# Tuning a nanobody against an Actinomycetes thioredoxin family protein

The target is a thioredoxin family protein from Actinomycetes: MDVEVRYIQGCPSVTVTRERLALALDAVGHPDTDVRLRLVRSVEEAQELGFVGSPTVLVDGTDLFATTEAAIGLSCRLYRDGAAVSGSPSVEQLTDALAERLRTG

The starting nanobody, numbered sequentially along its chain, is: EVQLVESGGGVVQPGGSLRLSCAASGFTLGDYNMAWYRQAAGIERELIASIIGQRVKMYVDSVKGRFTISRDNSENTMYLQMNSLRAEDTGLYYCARSRFGGLDKIYWGQGTLVTVSS

A model of the two together, with the target as the first chain:
């Protein structure tokens, strides 16, 4: 399982997302996963990657939280958890998404 | 009273290896998220590797597969094993401590210099 986090400087939720991802990986039985971190530096790079905001978590090259309405760009991404909106997925959201990916992979 | 002391830097040829050490005092290293940063001349410090929680390791693309972060909690020491060194790896290497939750002051060491040249 190849896990990557793409981000930009200045988004306050990136550190929280890395921490929550570590908890979620442990929860799904993959605590020894080495995560790749990628700093997205330009609009051109964002376009090449299809980057839809910071942070984005990918598993095996596919966005865990893919959406049809996200705009490509160097912006901070928002995640919805019920009525709440945050700059980071919750531990539960990450755990559920990882578990689903492991079931279908 | 929190101190981080880096060591193990030096001059090495391209393709060579070095192992950096970060000795911690004033806190228990295993209780914190730990990281290595690198600063090349004229560039901001950049995160290159981290241990988050107990075992999850994160690496930037430029070092993944070549560098390995680890820690020995019995020695209160973190390491960076650097293999297949390249000229662009030249720089001042810092270890860093942050608290889980990401809101606290980052504590830095004084740095250890790595020079990769033929």

All structures and effects on binding described here come from computation, not experiment.

## CDR3 beside the target helix

The first variant changes binder glycine 101 to arginine, and the predicted effect on binding is about neutral. Gly101 makes a backbone hydrogen bond to target Glu19, whereas arginine finds no lasting partner, and binder Phe100 leaves target Glu19 and Leu23. These contacts appear dispensable, but with nothing gained, the starting design remains the parent sequence.

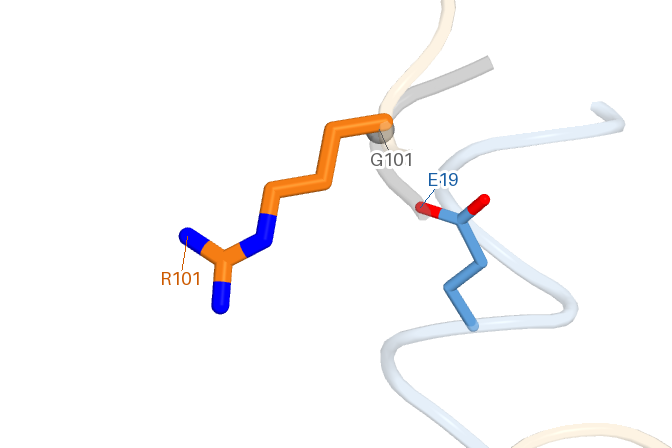
Glycine 101 to arginine near target Glu19, with the old side chain in gray, the new in orange and target residues in blue. Dashes in these pictures mark polar contacts in a single prediction; some don't hold up in repeat predictions, and the text doesn't count them.

## CDR2 and the far end of CDR3

With serine 50 to threonine and valine 56 to methionine, affinity is expected to fall sharply. Binder Ser50 hydrogen-bonds to target Arg18, while Val56 rests against target Ala22, Leu25 and Pro31. The variant cannot be placed reliably on the target, and either mutation could be responsible. Both are dropped.

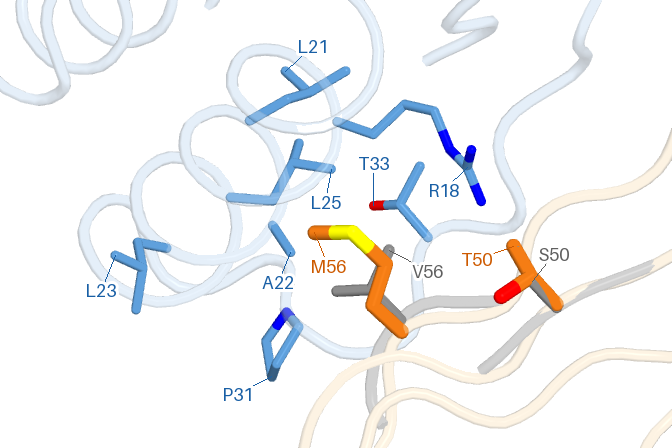
Serine 50 to threonine and valine 56 to methionine, overlaid on the parent pose near target Arg18, Ala22, Leu25 and Pro31.

Compared with the parent sequence, lysine 57 to histidine gives far weaker predicted binding. Binder Lys57 pairs backbone to backbone with target Val35, and the variant yields no dependable complex. Histidine has the same backbone groups, so this contact does not explain the loss. Lysine stays.

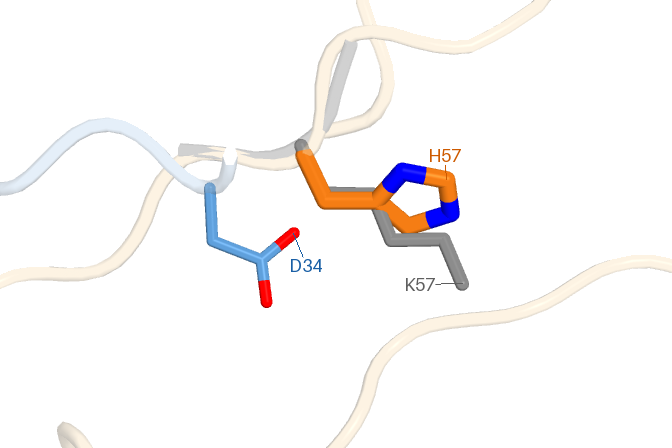
Lysine 57 to histidine, overlaid on the parent pose near target Asp34.

If the binder acquires valine 56 to threonine and isoleucine 106 to aspartate, the modelled complex becomes more stable. Threonine is about the size of valine and still touches target Ala22, but it also hydrogen-bonds to the backbone of target Pro31 through both its hydroxyl and its own backbone. Binder position 106 has no lasting contact before or after. The new bonds are a plausible cause, though neither mutation is tested alone. Both enter the parent sequence.

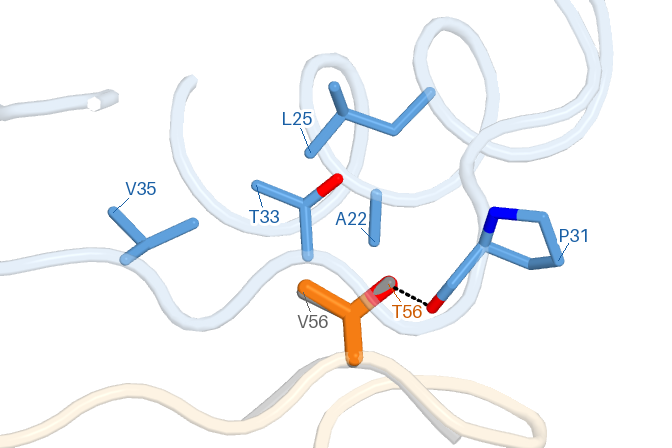
Valine 56 to threonine among target Ala22, Leu25 and Pro31.

Once lysine 105 to proline is introduced, the nanobody is predicted to bind far more tightly. Neither residue holds a contact with the target, so the effect is probably indirect: proline restricts the backbone and may favor a useful CDR3 shape. Binder Gly102 gains a backbone hydrogen bond to target Glu19, while Phe100 gives up its packing against target Glu19 and Leu23. Pro105 is carried forward.

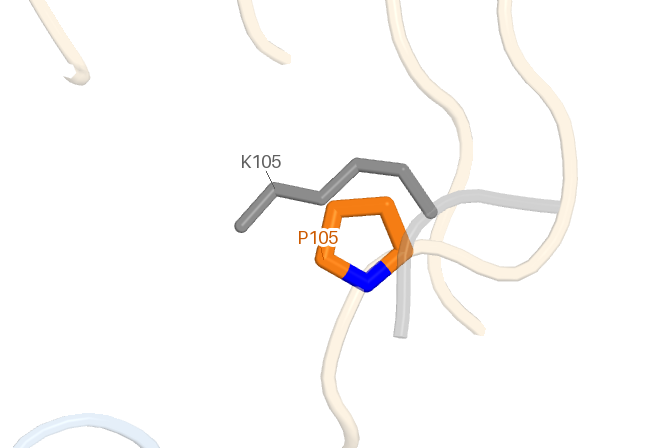
Lysine 105 to proline, with no target residue close enough to draw.

## Along the target's helix, loop and strand

Were the binder to take on threonine 56 to arginine and tyrosine 59 to arginine, the predicted result would be a large loss of binding. Binder Thr56 bonds to target Pro31, and Tyr59 lies against target Asp34 while pairing with the backbone of Val35 and Leu37. No reliable complex emerges, perhaps because long, charged side chains disturb this close approach. Neither is kept.

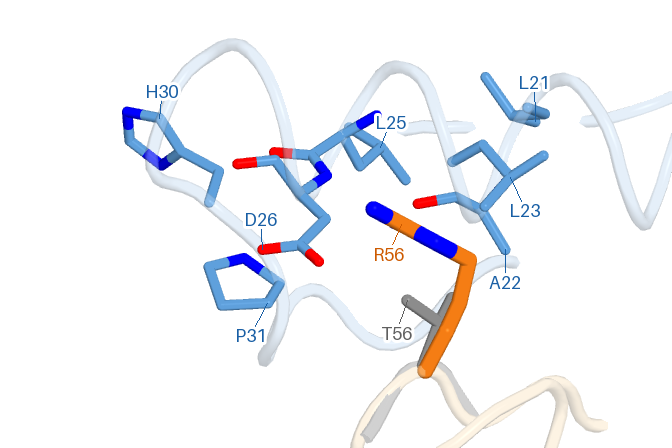
Threonine 56 to arginine, overlaid on the parent pose near target Ala22, Leu25, Asp26 and Pro31.

For methionine 58 to tryptophan, the computed effect is strongly unfavorable. Binder Met58 fits between target Arg18 on the helix and Val35 and Leu37 on the strand. The variant has no well-defined binding position, suggesting that a bulky, rigid ring cannot occupy the space that flexible methionine fills. Methionine stays.

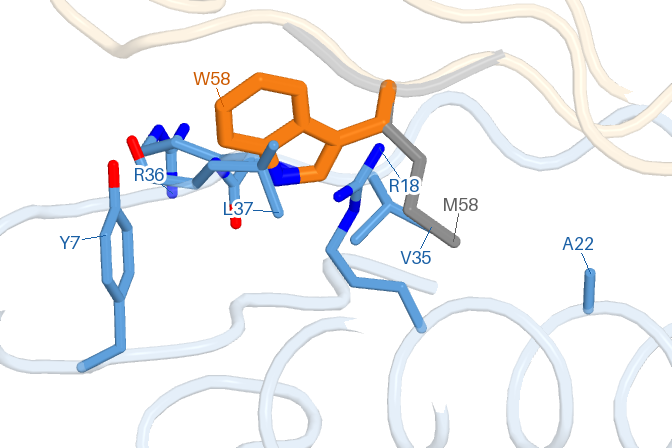
Methionine 58 to tryptophan, overlaid on the parent pose near target Arg18, Val35 and Leu37.

With phenylalanine 100 to arginine and glycine 101 to serine, affinity is expected to decrease. Binder position 100 only grazes target Glu19 with either side chain, but positions 101 and 102 both lose their backbone hydrogen bonds to it. A change in loop shape from either mutation could account for this, and the pair is discarded.

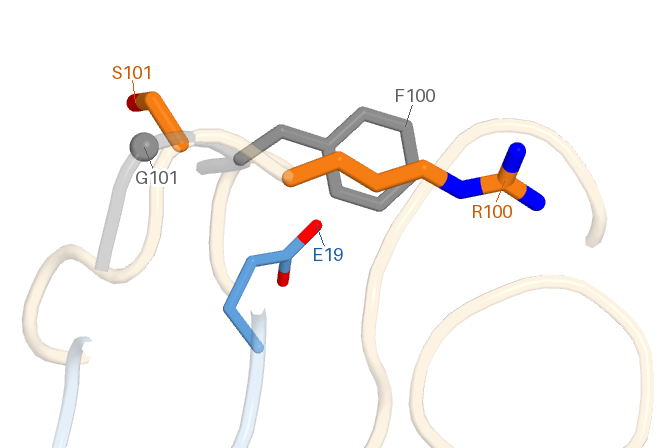
Phenylalanine 100 to arginine and glycine 101 to serine beside target Glu19.

Against the parent sequence, arginine 55 to asparagine with lysine 57 to histidine is predicted to bind far more weakly. Binder Arg55 leans on target Pro31 and forms a salt bridge with Asp32, which neutral asparagine cannot do. The variant lacks a trustworthy pose, but His57 alone has that effect in an earlier parent, so the share due to Asn55 is unknown. Both are dropped.

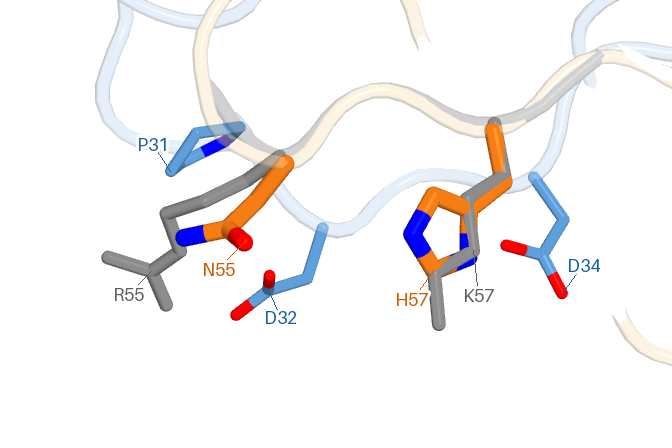
Arginine 55 to asparagine and lysine 57 to histidine, overlaid on the parent pose near target Pro31, Asp32 and Asp34.

Assuming the binder acquires isoleucine 52 to glutamate and threonine 56 to methionine, the modelled complex is much less stable. Ile52 touches target Arg18, Glu19 and Ala22, whereas glutamate engages only Arg18, forming a salt bridge. Met56 trades the bonds to target Pro31 for hydrophobic contact with Leu21, Leu25 and Val35. Binder Asn33 and Gly102 also lose their hydrogen bonds to target Glu19, as does binder Asp61 to target Leu37. Attractive local contacts seem to come at a wider cost, and the parent sequence stands.

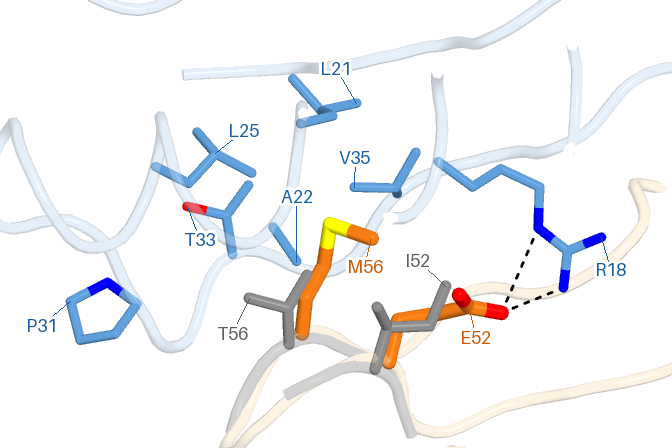
Isoleucine 52 to glutamate and threonine 56 to methionine among target Arg18, Leu21, Ala22, Leu25 and Val35.

Once methionine 58 to isoleucine and tyrosine 59 to phenylalanine are introduced, the nanobody is predicted to bind more weakly. Phe59 preserves the contacts of tyrosine, while Ile58 keeps target Arg18 and Leu37 but misses Val35. Binder Ile52 also loses touch with target Arg18. The contacts point toward position 58 without isolating it, and neither mutation is kept.

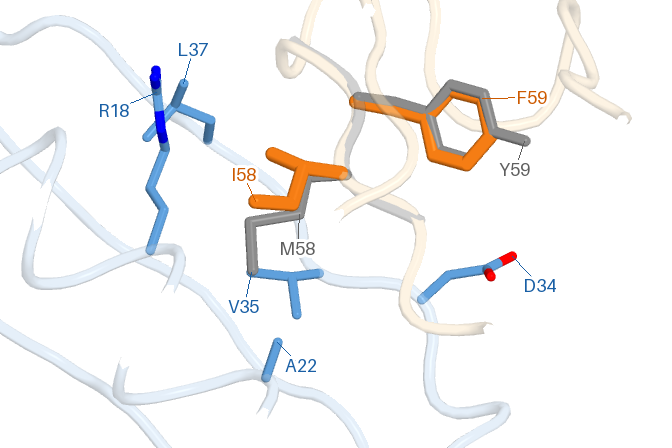
Methionine 58 to isoleucine and tyrosine 59 to phenylalanine beside target Arg18, Asp34, Val35 and Leu37.

Were the binder to take on isoleucine 52 to valine and glycine 53 to asparagine, predicted binding would improve. The smaller Val52 retains only target Ala22. Where glycine has no lasting contact, Asn53 lies against target Ala22 and Leu23 and hydrogen-bonds to Asp26. Binder Leu103 also settles onto target Thr15, Arg18 and Glu19. This broader coverage of the helix apparently outweighs the loss of the hydrogen bonds from binder Asn33 and Gly101 to target Glu19. The pair shares the credit and joins the parent sequence.

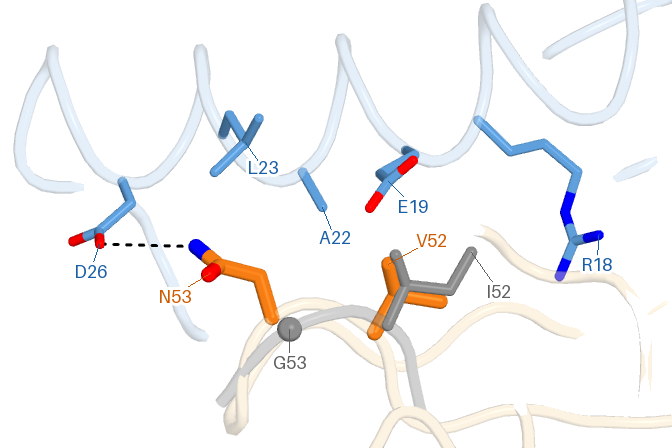
Isoleucine 52 to valine and glycine 53 to asparagine beside target Arg18, Glu19, Ala22, Leu23 and Asp26.

## CDR2 at the strand edge

For lysine 57 to serine with methionine 58 to tryptophan, the computed effect is strongly unfavorable. In the parent sequence, these positions provide backbone pairing with target Val35 and packing between helix and strand. No credible complex forms, as with Trp58 alone, so little can be concluded about serine. Both are discarded.

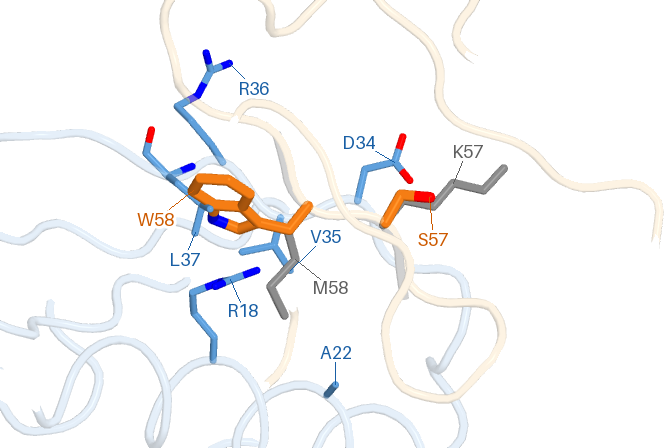
Lysine 57 to serine and methionine 58 to tryptophan, overlaid on the parent pose near target Arg18, Asp34, Val35 and Leu37.

With methionine 58 to isoleucine on its own, affinity is expected to decrease. Here isoleucine reaches target Arg18, Val35 and Leu37, just as methionine does. However, the hydrogen bonds from binder Ser50 to target Arg18 and from binder Asn53 to target Asp26 disappear, even as those from binder Asn33 and Gly101 to target Glu19 return. Branching near the backbone may shift how CDR2 sits. Met58 stays.

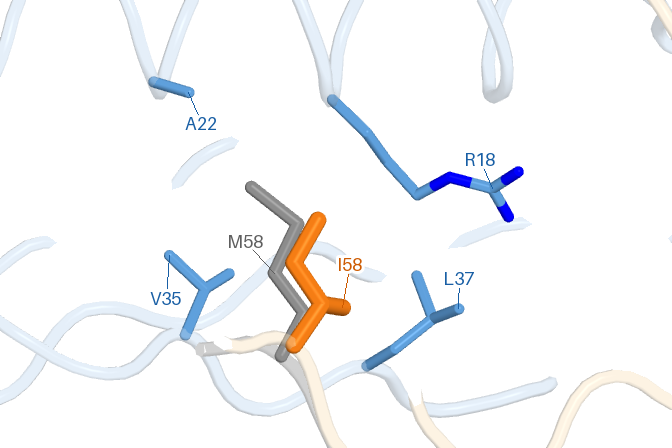
Methionine 58 to isoleucine among target Arg18, Ala22, Val35 and Leu37.

## The helix face and its adjoining loop

Relative to the parent sequence, valine 52 to aspartate gives far weaker predicted binding. Binder Val52 covers target Ala22, and the variant has no reliable placement. A carboxylate is probably costly to bury against a methyl group and near acidic target Glu19, which also fits the result for the Glu52 variant. Valine is retained.

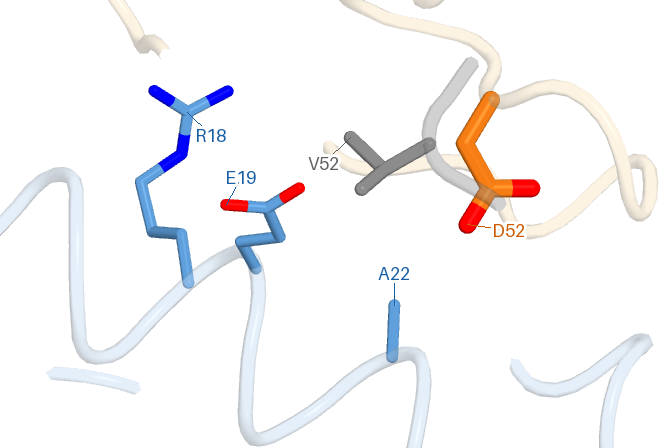
Valine 52 to aspartate, overlaid on the parent pose near target Arg18, Glu19 and Ala22.

If the binder acquires arginine 55 to histidine, the modelled complex is less stable. Histidine still touches target Pro31 but, being shorter and mostly uncharged, makes no salt bridge with Asp32. This suggests that the charge pair matters, and Arg55 stays.

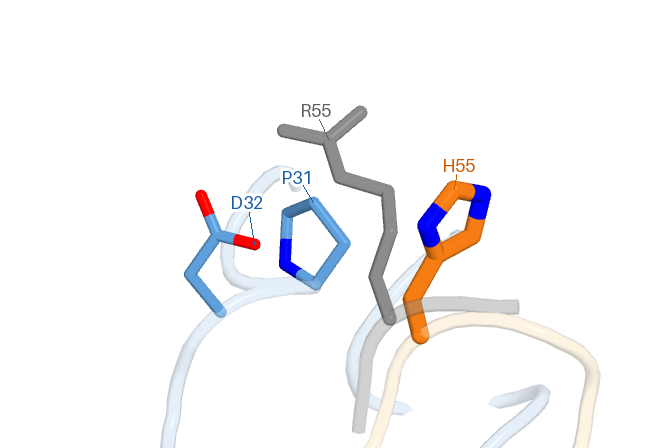
Arginine 55 to histidine beside target Pro31 and Asp32.

Once asparagine 53 to threonine and leucine 103 to isoleucine are introduced, the nanobody is predicted to bind less tightly. Thr53 stays against the helix but lacks the hydrogen bond to target Asp26. Ile103 exchanges leucine's helix packing for contact with target Pro12 and a backbone hydrogen bond to Thr15. Binder Thr56 also loses its bonds to target Pro31. Gains elsewhere, including a salt bridge from binder Glu46 to target Arg41, apparently fail to compensate, and neither mutation is kept.

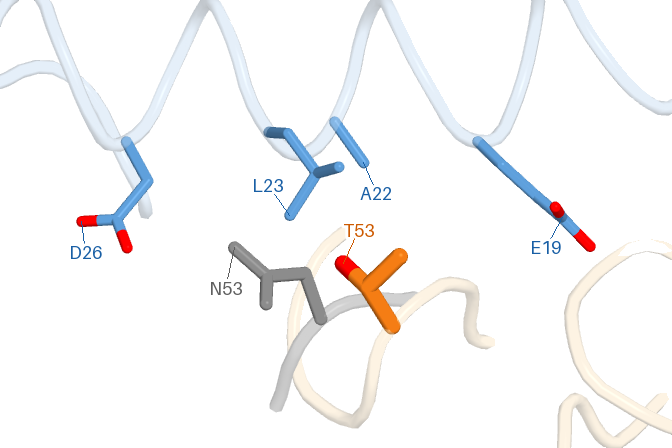
Asparagine 53 to threonine beside target Glu19, Ala22, Leu23 and Asp26.

## The whole interface

The best design carries Val52, Asn53, Thr56, Pro105 and Asp106, and is predicted to bind far better than the starting nanobody: EVQLVESGGGVVQPGGSLRLSCAASGFTLGDYNMAWYRQAAGIERELIASIVNQRTKMYVDSVKGRFTISRDNSENTMYLQMNSLRAEDTGLYYCARSRFGGLDPDYWGQGTLVTVSS

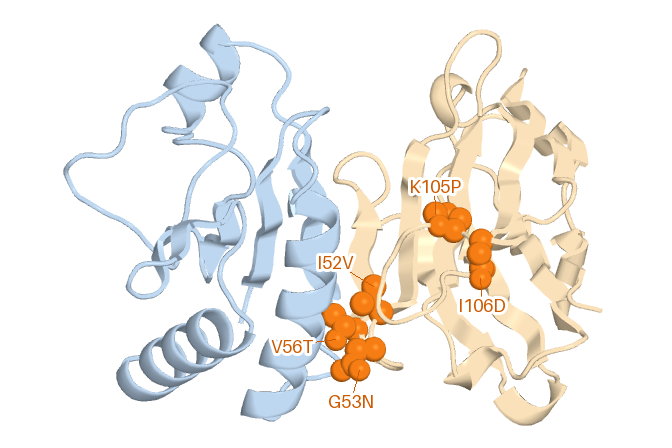
The final complex, with the target in pale blue, the binder in pale orange and side chains that differ from the start as orange spheres.

The predictions favor a binder whose backbone at Lys57, Tyr59 and Asp61 pairs with the target strand at Val35 and Leu37, with flexible, unbranched Met58 filling the space beside the helix. On the helix itself, they favor a small hydrophobic residue at binder position 52, an asparagine at 53 that reaches target Asp26, and leucine at 103, alongside the bond from Ser50 to target Arg18. The target loop suits a compact hydroxyl side chain at binder position 56 and arginine at 55, facing target Pro31 and Asp32 respectively. Proline at binder position 105 helps without a direct contact.

The clearest things to avoid in the binder are negative charge at 52, histidine at 55 or 57, and tryptophan or isoleucine at 58. Long side chains at 56 and replacements for Gly101 also bring no predicted benefit, although most of that evidence comes from paired mutations.